Researcher: How does the starting design, a 78-residue minibinder, sit on its target, a ribosomal-protein-alanine N-acetyltransferase from Rhizobiaceae?

Target: MTTIRYAHSEDVPALAEVGMRAWEQAVTGVADLNALRDNARTAFLQFLSANWVKVIVAEDGGRIAGWAAREKLDEEITDLWVDPALQRRGIGTALLAAIEDEMRRSNVETADLQTHARNAPALAFFRNRGYSVNWLSVAYSPKLDRDVESVGLRRQLIEDQPIGYGPGGF

Starting design: SRYVSGLEVPGIEIRSAEIFEDYLLIHARQKPDSRLTAFDVIRRLARAVKDNFPDFAKKAPRVYPNGDLFTVIAPRNQ

A model of the two together, with the target as the first chain:
Amino acid sequence: MTTIRYAHSEDVPALAEVGMRAWEQAVTGVADLNALRDNARTAFLQFLSANWVKVIVAEDGGRIAGWAAREKLDEEITDLWVDPALQRRGIGTALLAAIEDEMRRSNVETADLQTHARNAPALAFFRNRGYSVNWLSVAYSPKLDRDVESVGLRRQLIEDQPIGYGPGGF
Amino acid sequence: SRYVSGLEVPGIEIRSAEIFEDYLLIHARQKPDSRLTAFDVIRRLARAVKDNFPDFAKKAPRVYPNGDLFTVIAPRNQ
């Protein structure tokens, strides 16, 4: 059974390792991972050390299995990472539901996120959970010496209230 | 805001291009027989922004597809 909780500061090293494992799986086949790995680890540690209070954690069998976060606590889900060794146990679904519920309680009307266009598993995961393509982008990456194709995904969390017209034919 | 005329992009009909204080807005439609993928269209629109609008070229634009329609938003350079 997946248990959802907020992070503790002591979780930071374990969260970074889960993030690294998930990130490495997501970028496999893109480019030289050695060139990117140190930068990615530094970014995870910097974010988590400064922002662990914003992090939602999934535990499975007493192990940290994944985490999610919104860096600005706005519409954008900036992180959703599941340990590859613990996939297909509903962990990603539980994390996404939890962060969406947090967003609803804060009156955030849409959930936005982005991923690489070639990350077919991520696209399928979010599509199955009510996300649709919002935007596309192509940017040259000097670090990778190639174009990077990105997809922005969006889900409406709070249904817009219809503009009422009352009795009398509005 | 200021409309821009004469923007031509192969395989794509530019329906409007409009410069606002903080961003560039382009409305475009993929021509019926172009056979372009969505990313081919996005790539051509991003190239057009870079080549024709230097004040909006620092960041890659976001392109919002809806069927054969594409809305391009490019922020003004800081």

Modeller: The binder's third strand pairs with a target strand, its Val63 making a backbone hydrogen bond with target Leu136. Its first helix covers target Leu136 and Val138 and reaches the acidic Asp147 and Glu149 nearby. All structures and outcomes here are computed predictions, not measurements.

Researcher: Take binder Arg35 to Gly, in a loop without steady target contact, and Ala46 to Thr, which grazes target Val138 from the helix. Is binding up, down or flat?

Modeller: Up, as predicted, making this variant the incumbent, the design that further mutations build on. Gly35 has no steady contact and Thr46 still grazes Val138, so contacts don't explain the gain.

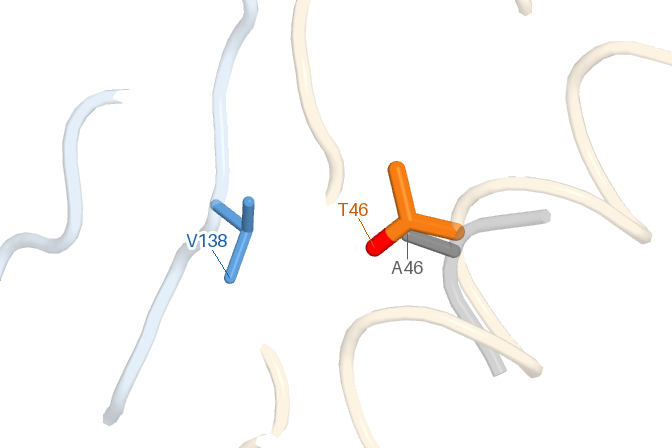
Ala46 to Thr beside target Val138, with the old side chain gray, the new one orange and target residues blue. Each close-up shows one of several predicted models, with close polar atoms joined by dashes; a bond that most other predictions lack is treated as absent in the text.

Researcher: Helix residue Phe39 rests against target Ala117, Leu136, Val138 and Glu149, and strand residue Arg62 against target Trp135. How does Phe39 to Glu with Arg62 to Leu fare?

Modeller: It fares far worse in prediction, with no reliable placement. A carboxylate probably suits that largely hydrophobic patch poorly, especially beside Glu149, though either mutation could be responsible.

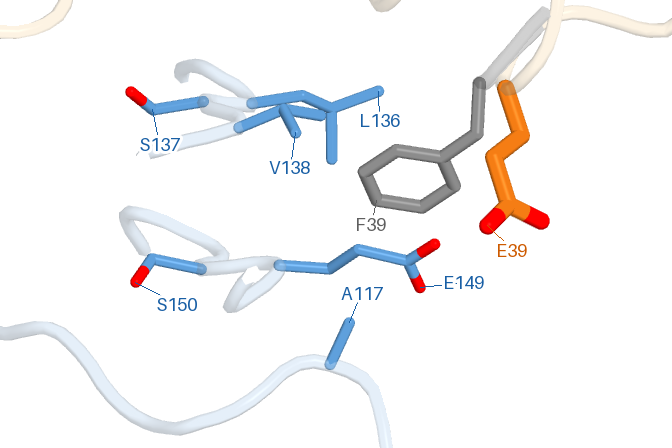
Phe39 to Glu, overlaid on the earlier pose, near target Leu136, Val138 and Glu149.

Researcher: The helix's Arg43 forms salt bridges with target Asp147 and Glu149, touches target Val138 and lies near target Arg118. Following Arg43 to Asn, how does the binder compare?

Modeller: It is predicted to bind worse. Asn43 keeps the Val138 contact but loses the salt bridges, which apparently outweigh any repulsion from Arg118.

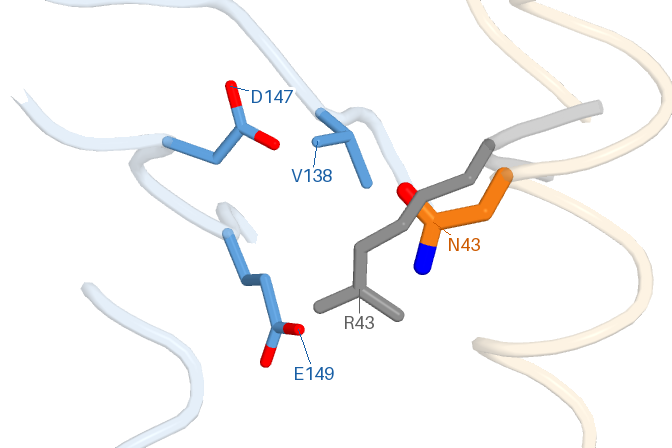
Arg43 to Asn near target Val138, Asp147 and Glu149.

Researcher: Judge Ala60 to Gly, in a loop against target Ala139, with Arg62 to Glu, against target Trp135. Does binding drop?

Modeller: Yes, predicted binding drops sharply, leaving no dependable pose. Glycine may loosen the loop, and glutamate may suit the tryptophan ring less than a cation does.

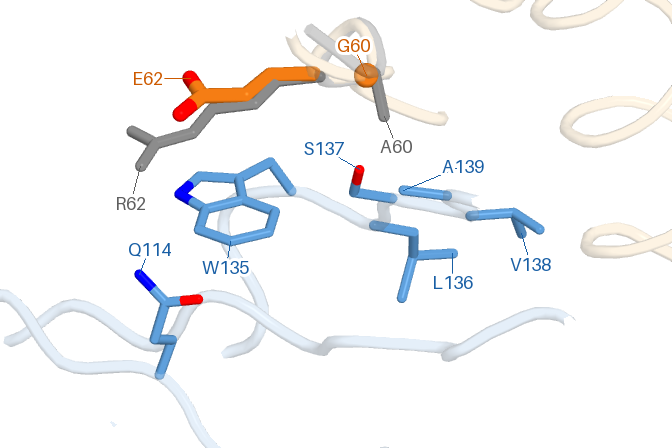
Ala60 to Gly and Arg62 to Glu near target Trp135 and Ala139.

Researcher: Binder loop residue Pro61 makes a backbone hydrogen bond to target Ser137. Tighter or looser after Pro61 to Asn with Arg62 to Glu?

Modeller: Much looser in the model, and the placement is uncertain. Glu62 is again a suspect, but losing proline's rigidity could also matter.

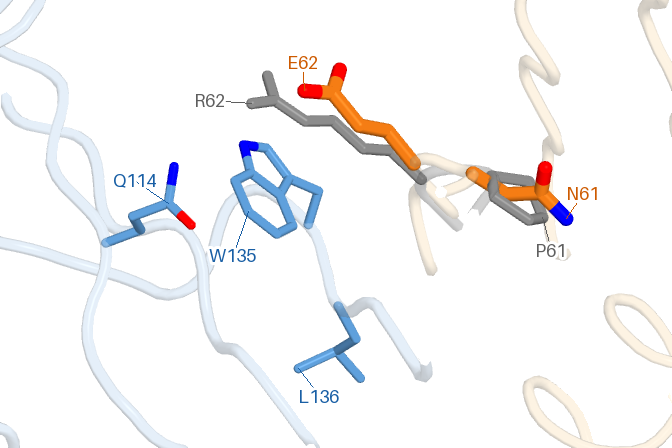
Pro61 to Asn and Arg62 to Glu near target Gln114, Trp135 and Leu136.

Researcher: The helix's Ile42 covers target Leu136, Ser137 and Val138, while the strand's Tyr64 lies against target Asn134 and Trp135. If I introduce Ile42 to Arg and Tyr64 to Leu, does binding go down?

Modeller: Yes, computed binding falls steeply, with no convincing complex. Burying a charge and removing an aromatic ring are both plausible costs.

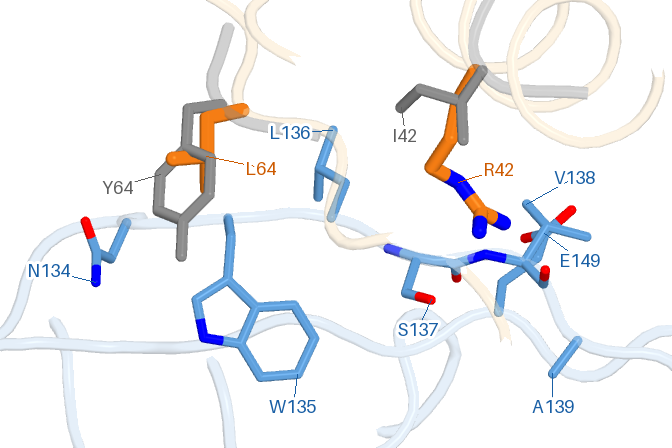
Ile42 to Arg and Tyr64 to Leu, overlaid on the earlier pose, along target Asn134 through Ala139.

Researcher: Now pair Arg43 to Asn, at the salt bridges, with Tyr64 to Thr, beside target Asn134 and Trp135. Up, down or flat?

Modeller: Far down, by prediction. Asn43 only brushes target Val138 and Asp147, while Thr64 hydrogen-bonds to the Asn134 backbone. Asn43 alone costs less, suggesting that this bond cannot replace tyrosine's packing.

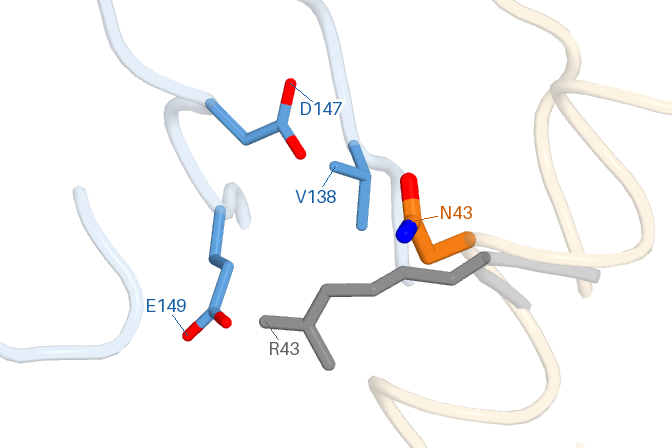
Arg43 to Asn beside target Val138, Asp147 and Glu149.

Researcher: How does the binder fare with Arg62 to Phe, against target Trp135, and Val63 to Glu, where its backbone pairs with target Leu136?

Modeller: It is predicted to fare far worse, without a trustworthy pose. Glutamate favors strands less than valine and may disturb the pairing, though Phe62's effect can't be separated out.

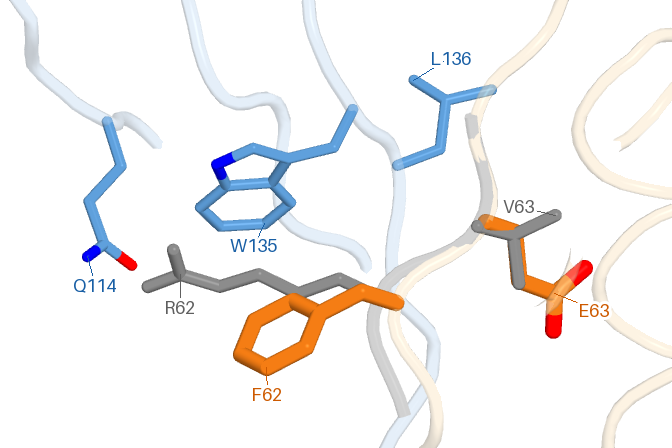
Arg62 to Phe and Val63 to Glu near target Trp135 and Leu136.

Researcher: Binder Phe39 and Ile42 share target Leu136 and Val138. Following Phe39 to Ala and Ile42 to Tyr, how does binding compare?

Modeller: Modelled binding is much worse, and no clear arrangement emerges. Alanine probably leaves a hollow, while tyrosine may crowd its site.

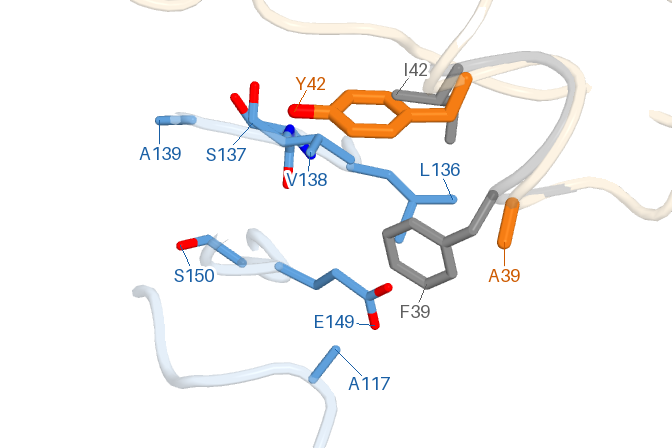
Phe39 to Ala and Ile42 to Tyr, overlaid on the earlier pose, near target Leu136 and Val138.

Researcher: Judge Arg43 to Lys, facing the target's acidic pair, with Pro61 to Asn, bonded to target Ser137. Does binding drop?

Modeller: Yes, it is expected to drop. Lys43 keeps target Val138 and Glu149 but loses Asp147. Asn61 preserves the backbone bond, yet binder Ala60 loses target Ala139. Either loss could contribute.

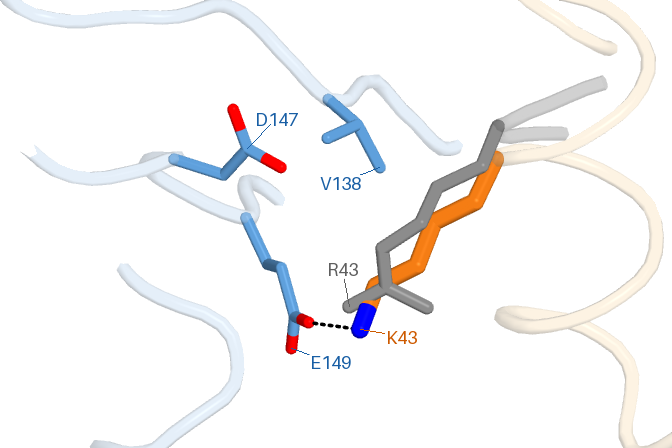
Arg43 to Lys near target Val138, Asp147 and Glu149.

Researcher: Tighter or looser after Arg62 to Lys alone, against target Trp135?

Modeller: Tighter, by prediction, so Lys62 joins the incumbent. It also lies against Trp135. A slimmer cation may fit the ring better, although the contacts show no clear difference.

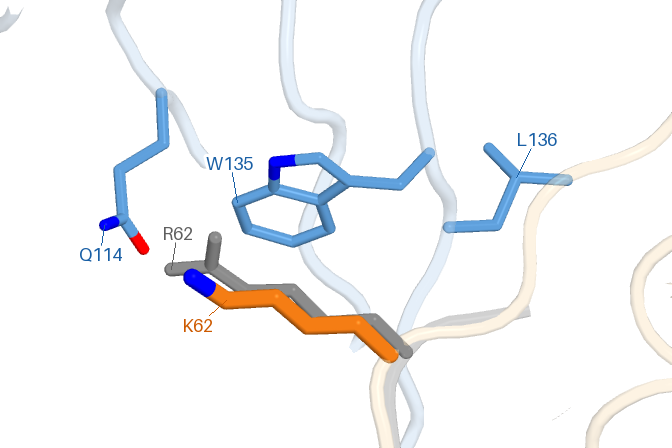
Arg62 to Lys near target Gln114, Trp135 and Leu136.

Researcher: So if I introduce Phe39 to Tyr, amid target Ala117, Leu136, Val138 and Glu149, does binding go down?

Modeller: Yes, predicted binding drops a long way. Tyr39 loses Ala117 and keeps the rest, suggesting that the site has little room for a hydroxyl or buries it at a cost.

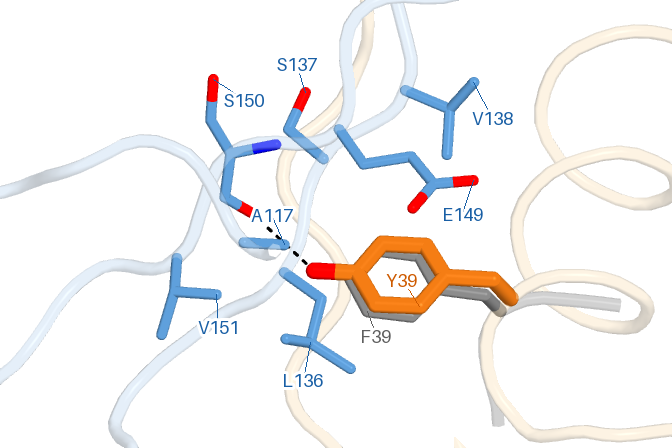
Phe39 to Tyr near target Ala117, Leu136, Val138 and Glu149.

Researcher: Up, down or flat after Ala60 to Met, against target Ala139, and Tyr64 to Arg, against target Asn134 and Trp135?

Modeller: Sharply down in the model, with the placement unresolved. Methionine may be too bulky, and arginine may replace the aromatic packing poorly.

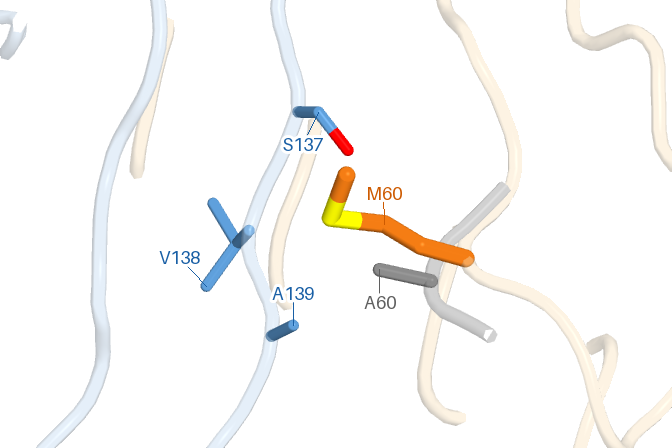
Ala60 to Met near target Ser137, Val138 and Ala139.

Researcher: Binder Pro61 bonds to target Ser137, and Lys62 touches target Trp135. How does Pro61 to Val with Lys62 to Phe fare?

Modeller: Far worse than the incumbent, as computed, with no credible pose. Losing the loop's constraint, the positive charge or both could explain it.

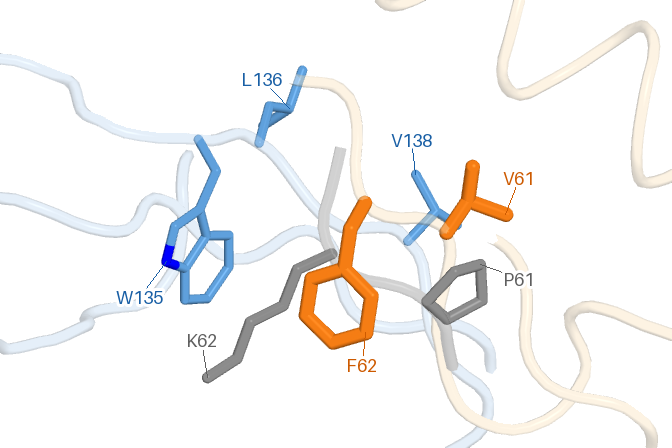
Pro61 to Val and Lys62 to Phe near target Trp135, Leu136 and Val138.

Researcher: Tyr23, in the binder's second strand, has no lasting target contact, while Ile42 covers target Leu136 through Val138. Following Tyr23 to His and Ile42 to Val, how does the binder compare?

Modeller: It is predicted to bind better, and both mutations carry forward. His23 also lacks steady contact, and Val42 touches the same residues. The smaller side chain may settle more easily, but neither mutation can be credited alone.

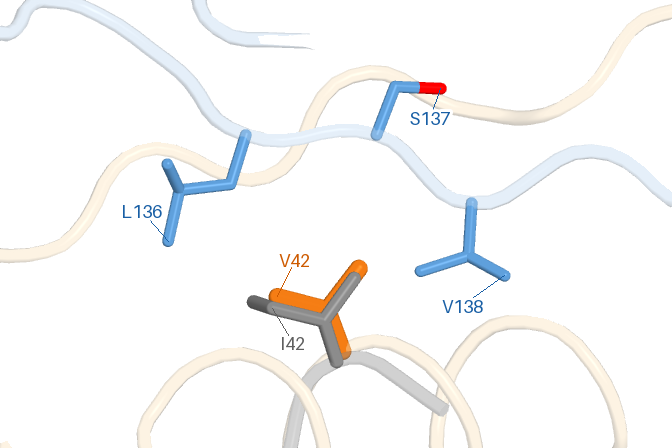
Ile42 to Val near target Leu136, Ser137 and Val138.

Researcher: Judge Val9 to Ile with Asp55 to Pro, both in binder loops without steady target contact. Does binding drop?

Modeller: No, predicted binding holds about steady, and the incumbent stays. Neither new residue engages the target, which probably explains it.

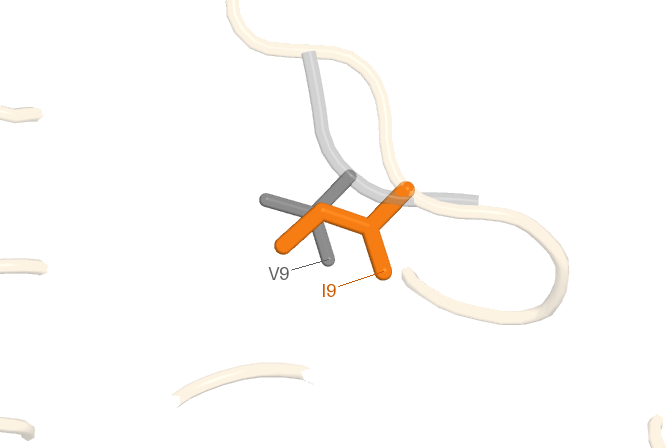
Val9 to Ile, with no target residue close enough to draw.

Researcher: Binder Phe39 now touches target Val151 as well as its earlier partners, and Ala60 meets target Ala139. Tighter or looser after Phe39 to Asn and Ala60 to His?

Modeller: Far looser in prediction, without a reliable pose. Asparagine likely forfeits hydrophobic packing, and histidine may crowd the loop.

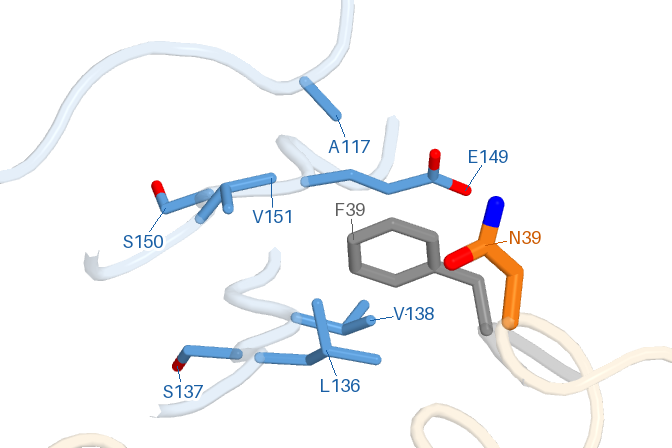
Phe39 to Asn, overlaid on the earlier pose, near target Leu136, Val138 and Val151.

Researcher: Which design is best overall?

Modeller: The one carrying Arg35 to Gly, Ala46 to Thr, Arg62 to Lys, Tyr23 to His and Ile42 to Val. Its predicted binding is far better than the start's, with a confidently modelled interface.

Final design: SRYVSGLEVPGIEIRSAEIFEDHLLIHARQKPDSGLTAFDVVRRLTRAVKDNFPDFAKKAPKVYPNGDLFTVIAPRNQ

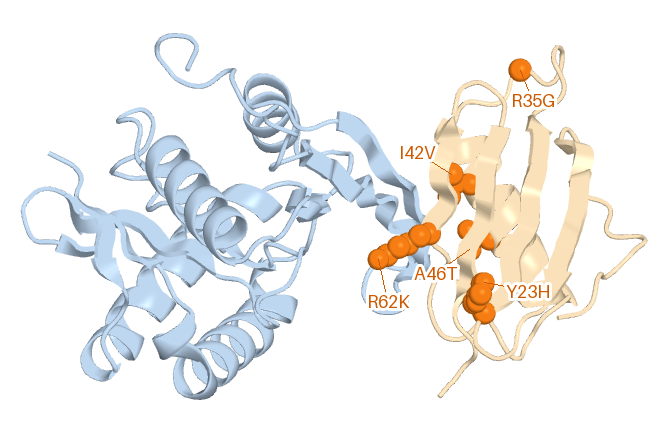
The final complex, with the target pale blue, the binder pale orange and side chains that differ from the start as orange spheres.

Researcher: What does this target want from a binder?

Modeller: The predictions favor backbone bonds from binder Pro61 and Val63 to target Ser137 and Leu136, with close packing around them. On the helix, that means phenylalanine at 39, a compact hydrophobic residue such as valine at 42, and arginine at 43 to reach both target Asp147 and Glu149. Along the binder's loop and strand, they favor a small Ala60, a cationic Lys62 and aromatic Tyr64 against target Trp135, and Pro65 against target Leu136.

They disfavor even an added hydroxyl at 39, and losing the salt bridges at 43. Bulk at 42 or 60 and acids at 39, 62 or 63 also look unfavorable, though that evidence comes only from paired mutations.